The target is a HigA family addiction module antidote protein from Burkholderiales.

Target sequence: MTPMHNPPHPGAVLSDWLEGLDGITITAFAAHLGVTRATLSRILNGHASITPDIAIRLEEALGASREMWCGMQMAYDLWIAAQKPRKRIEPLARPATAVKKEDTTGA

Starting nanobody binder, numbered sequentially along the chain: QVQLVESGGGLVRTGGSLRLSCAASGSISRILITKWYRQAPGLQREWIATIFDGGTTKYASSVEGRFTGSRENEETVYLYLNNLEPEDTAVYYCEVLIYPTYRFYWGQGTQVTVSS

This is the structural model for those sequences.
């Protein structure tokens, strides 16, 4: 069985990508994307999510699809939420849905 | 289940070339990111290359200009090792981010041995 890791925050993936682009600064890349440096920095540091708007901009700038960026964000968010202690929620039982198909009388 | 297999290692003379393969199988649609590492006996594992979806690549300075990564298809990425030197002798590993799981997986490694 192949070992696997937890879903990464997409900001870490983006940070690695920017390092591969030979010296582009956070400020320069934010300007290229049309966002503030603060917005981009929070994403890179894992303090903000990649939104669909940012994912579209990243696709245009880097070529990786908006679906990849959003999918990574969703996978990370689900993994984080699942790590927290959770009270079990029972499936909702609906008295009205117990009506037999031939016995339905709306009156 | 995702399985990840490195292959293409072997014995080669100094100055020679090899092509390593990182191939994923199982419940996958696409490799999104490939990172290559190597570990020589008694040393720490060393990052050497990353191939991003879309073609952007990054290399460690120790291998830049000699190693080239490329995507073969949705499930296979290559690392071309050129002008090999004895200090390149190591087990080479890939770590890949996979769609649709959006998780990283490691392979078991492939041995590269460079003789003088």
């Amino acid at each position: 069985m192949t070992p696997m890791h937890n879903p990464p925050h997409p900001g870490a993936v983006l940070s690695d990508w920017l390092e591969g682009l030979d010296g582009i600064t956070i400020t320069a890349f934010a300007a290229h994307l049309g966002v503030t440096r603060a917005t981009l920095s929070r994403i890179l540091n894992g303090h903000a999510s990649i939104t669909p708007d940012i994912a579209i901009r990243l696709e245009e700038a880097l070529g990786a699809s908006r679906e990849m960026w959003c999918g990574m964000q969703m996978a990370y968010d689900l993994w984080i939420a699942a790590q927290k202690p959770r009270k079990r929620i029972e499936p909702l039982a609906r008295p009205a849905t117990a009506v037999k198909k031939e016995d339905t009388t709306g009156a | 289940q995702v399985q990840l297999v490195e292959s293409g290692g072997g014995l080669v003379r100094t100055g020679g070339s090899l092509r390593l393969s990182c191939a994923a199988s199982g419940s996958i649609s696409r490799i999104l990111i490939t990172k290559w590492y190597r570990q020589a006996p008694g040393l720490q594992r060393e990052w050497i290359a990353t191939i991003f979806d879309g073609g952007t690549t990054k290399y460690a300075s120790s291998v830049e200009g000699r190693f080239t990564g490329s995507r073969e298809n949705e499930e296979t990425v290559y690392l071309y090792l050129n002008n090999l030197e004895p200090e390149d002798t190591a087990v080479y590993y890939c770590e890949v981010l996979i769609y649709p799981t959006y998780r990283f997986y490691w392979g078991q490694g492939t041995q590269v041995t460079v003789s003088s």

All complexes described here are computer models, and the binding outcomes drawn from them are predictions rather than measurements.

## Trial 1: L32K and L97H

The predicted consequence of L32K with L97H is weakened binding. In the starting design, the first baseline, L32 in the binder's CDR1 lies against target M68, and L97 in CDR3 meets target P8 and M72. The variant cannot be placed reliably. Polar side chains probably suit these nonpolar partners poorly, though either change could be responsible.

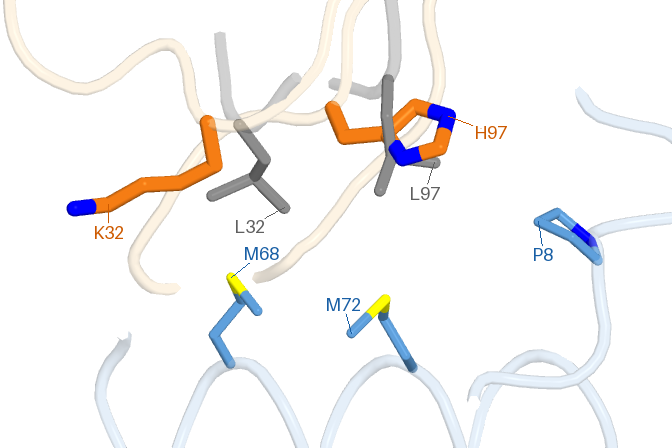
L97H and L32K near target P8, M68 and M72, with old side chains in gray, new ones in orange and target residues in blue. Dashes in these pictures mark polar contacts in a single prediction; the text follows the consensus of the predictions, so the two can differ.

## Trial 2: G54L

Against the baseline, G54L likely wins on binding by a wide margin. The CDR2 glycine has no consistent partner, whereas leucine reaches target E59, G63 and S65. Nearby, binder D53 gains a hydrogen bond to the backbone of target S65, although CDR3 loses some contact with target M4 and H5. The leucine appears to cover unused surface and anchor CDR2. This variant becomes the baseline.

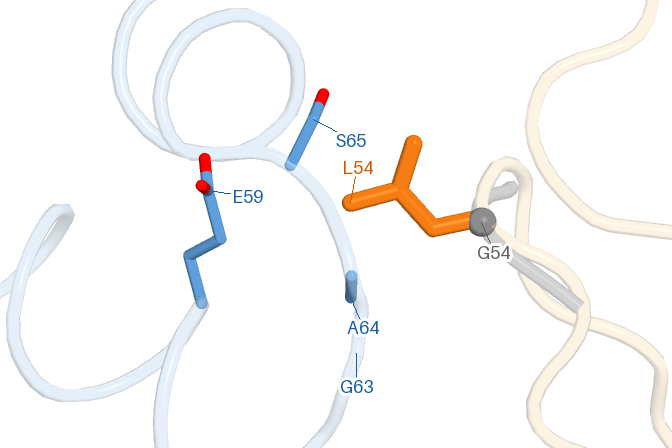
G54L beside target E59, G63, A64 and S65, with the old binder laid onto the new pose.

## Trial 3: F52S

With F52S, binding is expected to stay level with the baseline. The CDR2 phenylalanine touches target W17, L62, G63 and A64. Serine keeps W17 and A64 and hydrogen-bonds to the G63 backbone, while binder T56 shifts its own hydrogen bond from target L62 to G63. Polar contacts seem to compensate for the lost ring. The baseline stands.

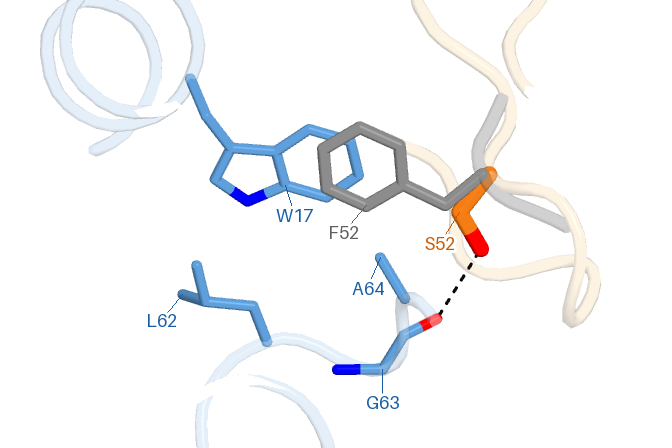
F52S with target W17, L62, G63 and A64.

## Trial 4: G55L and T101V

Judged against the baseline, the modelled hold of the G55L and T101V variant is much looser. Binder G55 in CDR2 only grazes target G63, and T101 in CDR3 brushes target P7 and A75. No dependable complex emerges for the variant. Such light contacts do not explain the loss, although the CDR2 turn may need glycine's flexibility. Both changes are dropped.

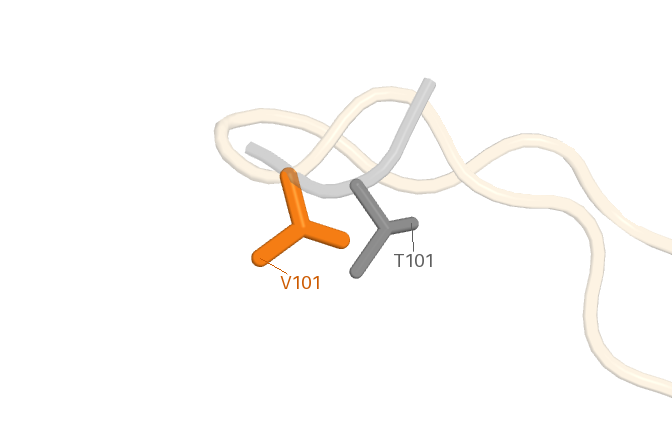
T101V, with no target residue close enough to be drawn.

## Trial 5: R103A

Predicted binding by the R103A variant trails that of the baseline. The CDR3 arginine lies along target H5, N6 and P7 and hydrogen-bonds to the H5 backbone. Alanine gives these up and touches only target M4. A methyl group is probably too small to cover this stretch of the N-terminal loop, and arginine stays.

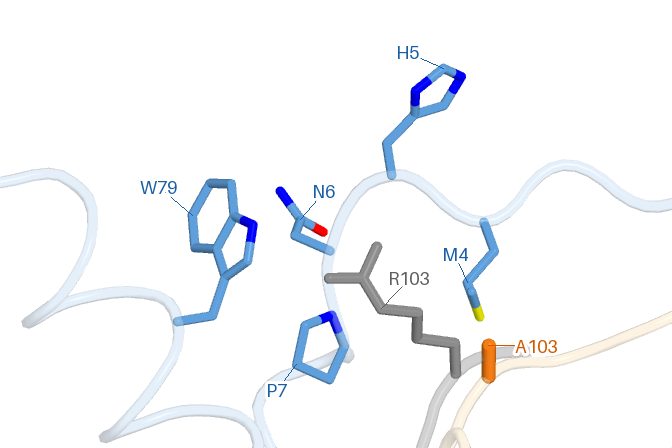
R103A near target M4, H5, N6 and P7.

## Trial 6: T50S and T101P

The computed consequence of T50S with T101P is greatly weakened binding. T50 in the binder's CDR2 rests against target W17, a contact that serine, one methyl group smaller, does not sustain. Proline at binder position 101 only skims target A75. The pose shifts, and the salt bridge from binder K35 to target D16 breaks. The missing methyl or a constrained CDR3 backbone could be the cause, and neither change is kept.

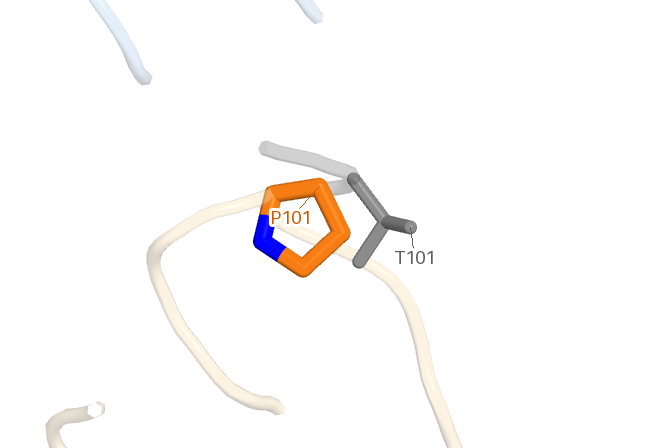
T101P, which has no target residue near enough to show.

## Trial 7: L97W

Against the baseline, L97W likely loses heavily on binding. The CDR3 leucine touches both target P8 and M72, but tryptophan retains only M72. Binder T50 also parts from target W17, and binder R103 from target P7. Although the indole is largely nonpolar, it seems too bulky to fit here without disturbing other contacts. Leucine remains.

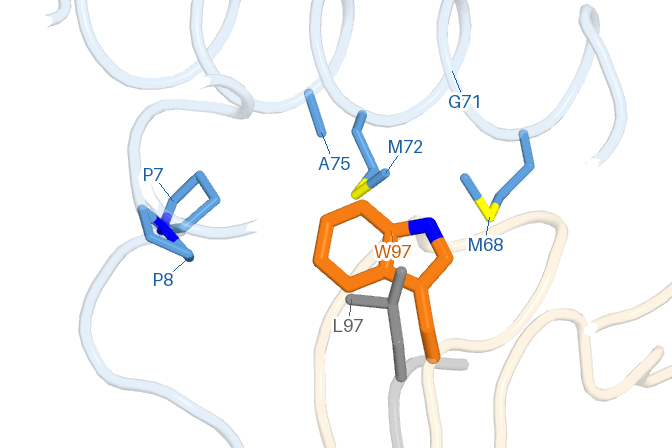
L97W among target P7, P8, M68, G71, M72 and A75.

## Trial 8: F52H and D53W

With F52H and D53W, binding is expected to fall far below the baseline. Binder F52 covers target W17 and the L62 to A64 stretch, while D53 hydrogen-bonds to both the backbone and side chain of target S65. The variant's placement is uncertain. Tryptophan cannot accept hydrogen bonds as a carboxylate does, a plausible cost, but the histidine may also contribute. The baseline is unchanged.

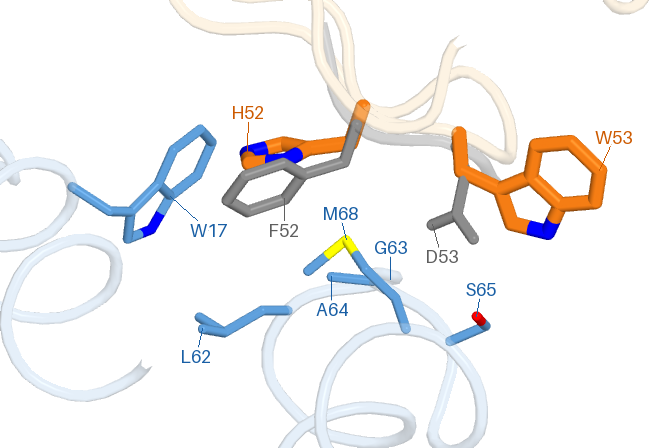
D53W and F52H near target W17, L62, G63, A64, S65 and M68, with the variant laid onto the earlier design's pose.

## Trial 9: F52S and R103V

Judged against the baseline, the predicted hold of the F52S and R103V variant is firmer. Binder S52 again hydrogen-bonds to the backbone of target G63. Valine at binder position 103 gives up arginine's hydrogen bond but still lies along target H5, N6 and P7.

Since F52S alone is neutral, the gain points to R103V, at least alongside S52. Valine plausibly covers the loop better than alanine, with less flexibility to lose than arginine. Both changes enter the baseline.

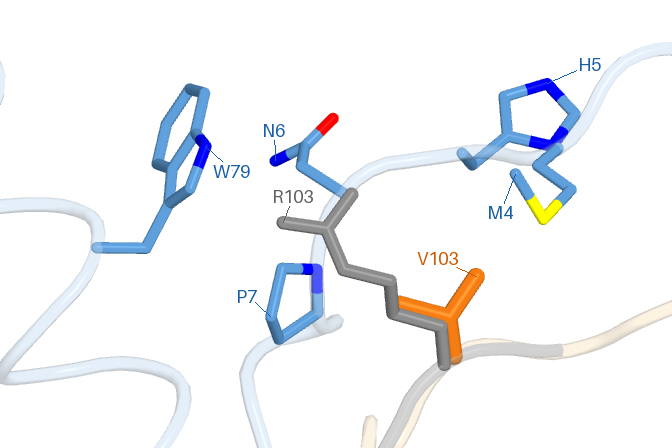
R103V beside target M4, H5, N6 and P7.

## Trial 10: K58R

Modelled binding by the K58R variant resembles that of the baseline. The CDR2 lysine leans on target W17, and arginine keeps that contact while extending to target L21. The charge is conserved, and the extra reach seems to add little by itself. The change is not adopted.

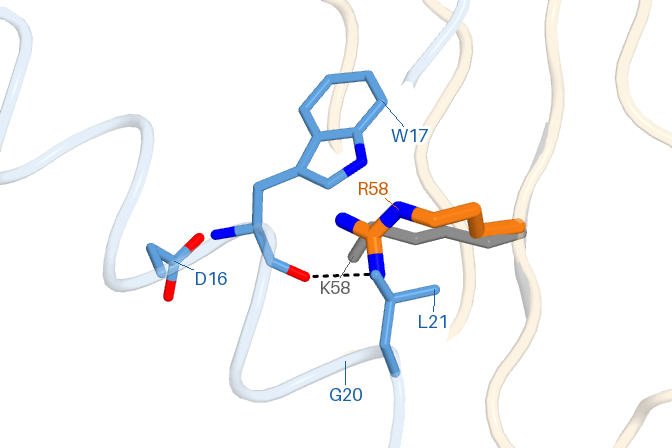
K58R with target D16, W17, G20 and L21.

## Trial 11: L54I and Y102Q

The predicted consequence of L54I with Y102Q is sharply weakened binding. Binder L54 spans target E59 and G63 to S65, while Y102 in CDR3 lies over target G71, M72 and A75. The variant finds no convincing position on the target. Isoleucine branches closer to the backbone and glutamine lacks a ring, so either could spoil the fit. Both are set aside.

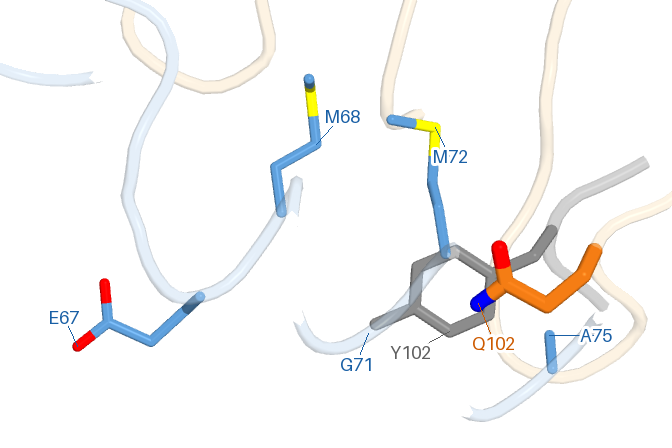
Y102Q near target E67, M68, G71, M72 and A75.

## Trial 12: I33Y

Against the baseline, I33Y likely ties on binding. The CDR1 isoleucine touches target M68, and tyrosine adds target V13 and W17. Binder T56 also regains W17. The site evidently has room for a ring, but the contacts do not explain why broader coverage brings no advantage. The baseline keeps isoleucine.

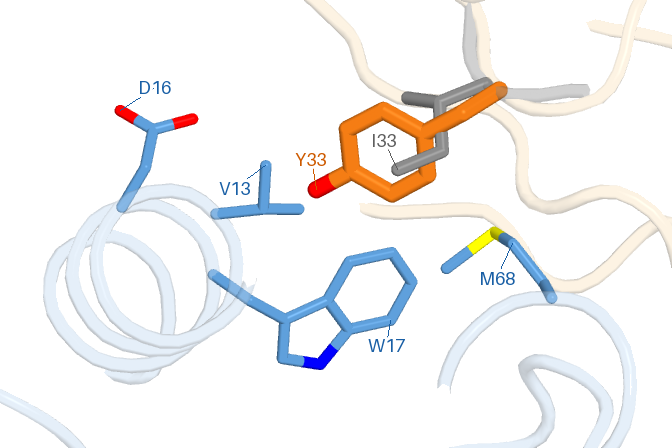
I33Y among target V13, D16, W17 and M68.

## Trial 13: Y102Q

With Y102Q alone, binding is expected to drop steeply from the baseline. Tyrosine covers a helical patch of target G71, M72 and A75, and with glutamine the binder again has no trustworthy placement. The small glycine and alanine probably leave a shallow surface that suits a flat ring better than a flexible amide. Tyrosine stays. This change suffices to account for the loss in trial 11, leaving the effect of L54I unknown.

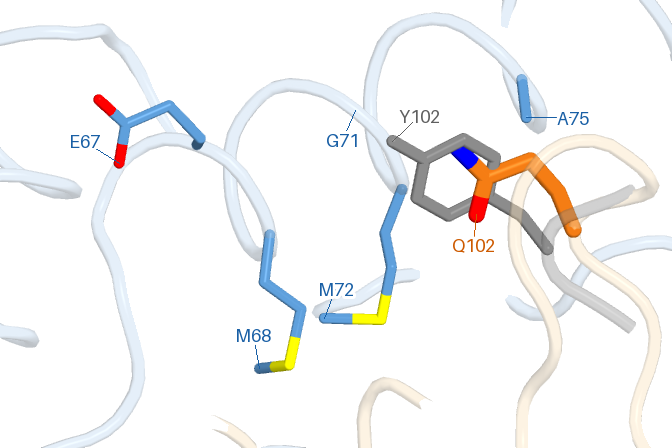
Y102Q beside target E67, M68, G71, M72 and A75, with the variant laid onto the earlier design's pose.

## Trial 14: V103R and F104Y

Judged against the baseline, the computed hold of the V103R and F104Y variant is looser. Binder V103 meets target H5, N6 and P7, whereas the restored arginine meets only H5. Binder F104 sits against target P8 and V13, but tyrosine merely grazes V13. The reversal agrees with trial 9, although the added hydroxyl may also be unwelcome between nonpolar partners. Neither change is retained.

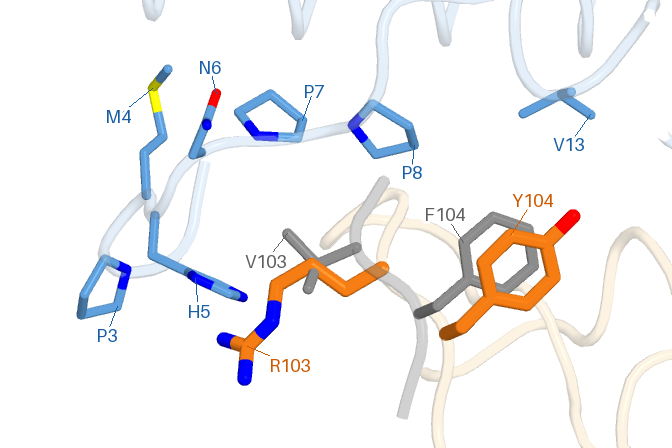
V103R and F104Y along target P3 to P8 and V13.

## Trial 15: I33L and K58R

Predicted binding by the I33L and K58R variant surpasses that of the baseline. Binder residue 33 moves from target M68 to W17. Binder R58 leaves W17, touches target L21 and hydrogen-bonds to the backbone of target G20, a bond absent with K58R alone.

Because K58R by itself is neutral, I33L appears necessary for the gain, but it is never tested singly. Reaching W17 is unlikely to be the whole reason, since tyrosine does so too. The changes may cooperate, and both join the baseline.

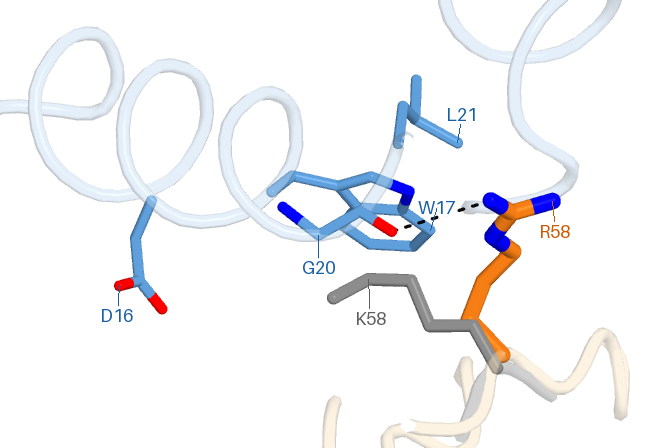
K58R near target D16, W17, G20 and L21.

## Trial 16: S52L and L54N

The modelled consequence of S52L with L54N is much weaker binding. Leucine at binder position 52 touches target W17 and A64 but cannot make serine's hydrogen bond to the G63 backbone. Asparagine at binder position 54 does bond to that backbone, yet abandons target E59, A64 and S65. Binder T56 also loses its bond to G63. The new polar contact apparently cannot repay these combined losses, and the baseline stands.

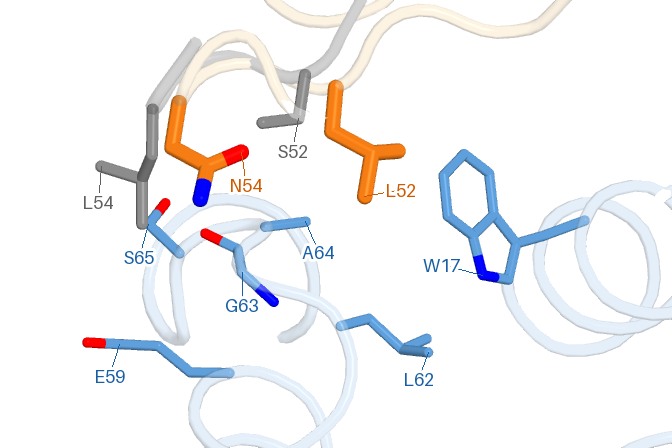
L54N and S52L with target W17, E59, L62, G63, A64 and S65.

## Trial 17: S52F and V103A

Against the baseline, S52F with V103A likely loses badly on binding. Phenylalanine at binder position 52 trades the hydrogen bond to target G63 for contact with target W17 and M68, while binder L33 loses W17. Alanine at binder position 103 only brushes target H5, where valine covers M4 through P7. The alanine echoes trial 5, but the ring, though tolerated earlier, may now compete with L33. Both changes are discarded.

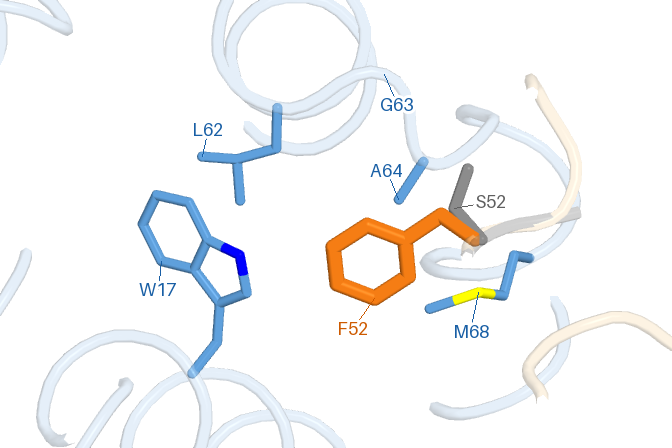
S52F among target W17, L62, G63, A64 and M68.

## Trial 18: L97F and T101V

With L97F and T101V, binding is expected to decrease greatly relative to the baseline. Binder residue 97 shifts from target M68 toward G71 while keeping M72, and binder Y102 loses target M72 and A75. Valine at binder position 101 has no lasting partner. The new ring may crowd Y102, consistent with the poor fit of tryptophan, but T101V also appears in trial 4 and cannot be cleared. Neither is carried forward.

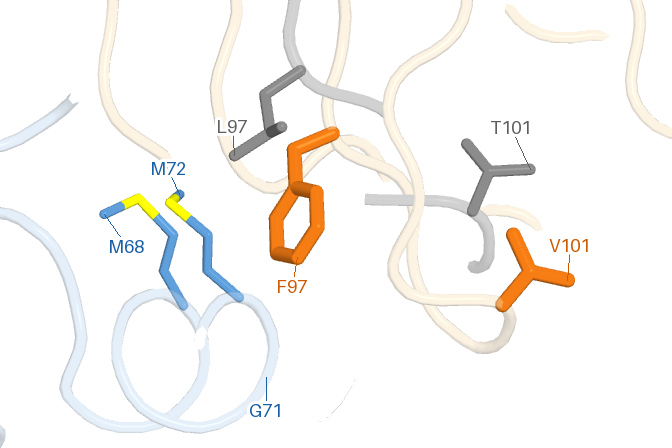
L97F and T101V, with target M68, G71 and M72.

## The final design and what the target favors

The best design comes from trial 15. It carries I33L, F52S, G54L, K58R and R103V, and is predicted to bind far better than the start, with a confidently modelled interface.

Final sequence: QVQLVESGGGLVRTGGSLRLSCAASGSISRILLTKWYRQAPGLQREWIATISDLGTTRYASSVEGRFTGSRENEETVYLYLNNLEPEDTAVYYCEVLIYPTYVFYWGQGTQVTVSS

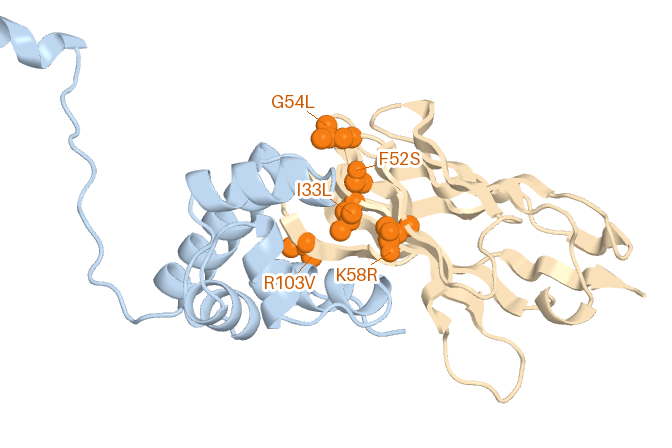
The final complex, with the target in pale blue, the binder in pale orange and side chains that differ from the start as orange spheres.

In the binder's CDR2, the predictions favor leucine at 54, covering target E59 and G63 to S65. Around it, small polar side chains hydrogen-bond to the target loop: S52 and T56 to G63, and D53 to S65. Serine at 52 matches phenylalanine when exchanged alone. Binder L33 and R58 are favored as a pair, against target W17 and G20 to L21 respectively, while L32 rests on target M68 and K35 forms a salt bridge with target D16.

In CDR3, the predictions favor shape-matched, largely nonpolar side chains: leucine at 97 against target M68 and M72, a tyrosine ring at 102 over target G71, M72 and A75, and valine at 103 along target M4 to P7. Binder F104 completes the surface against target P8 and V13.

The clearest things to avoid in the binder are tryptophan at 97, glutamine at 102 and alanine at 103, each predicted to weaken binding by itself. Changes at 32, 50, 53, 55, 101 and 104 lose only in combinations, so they call for caution without being individually ruled out.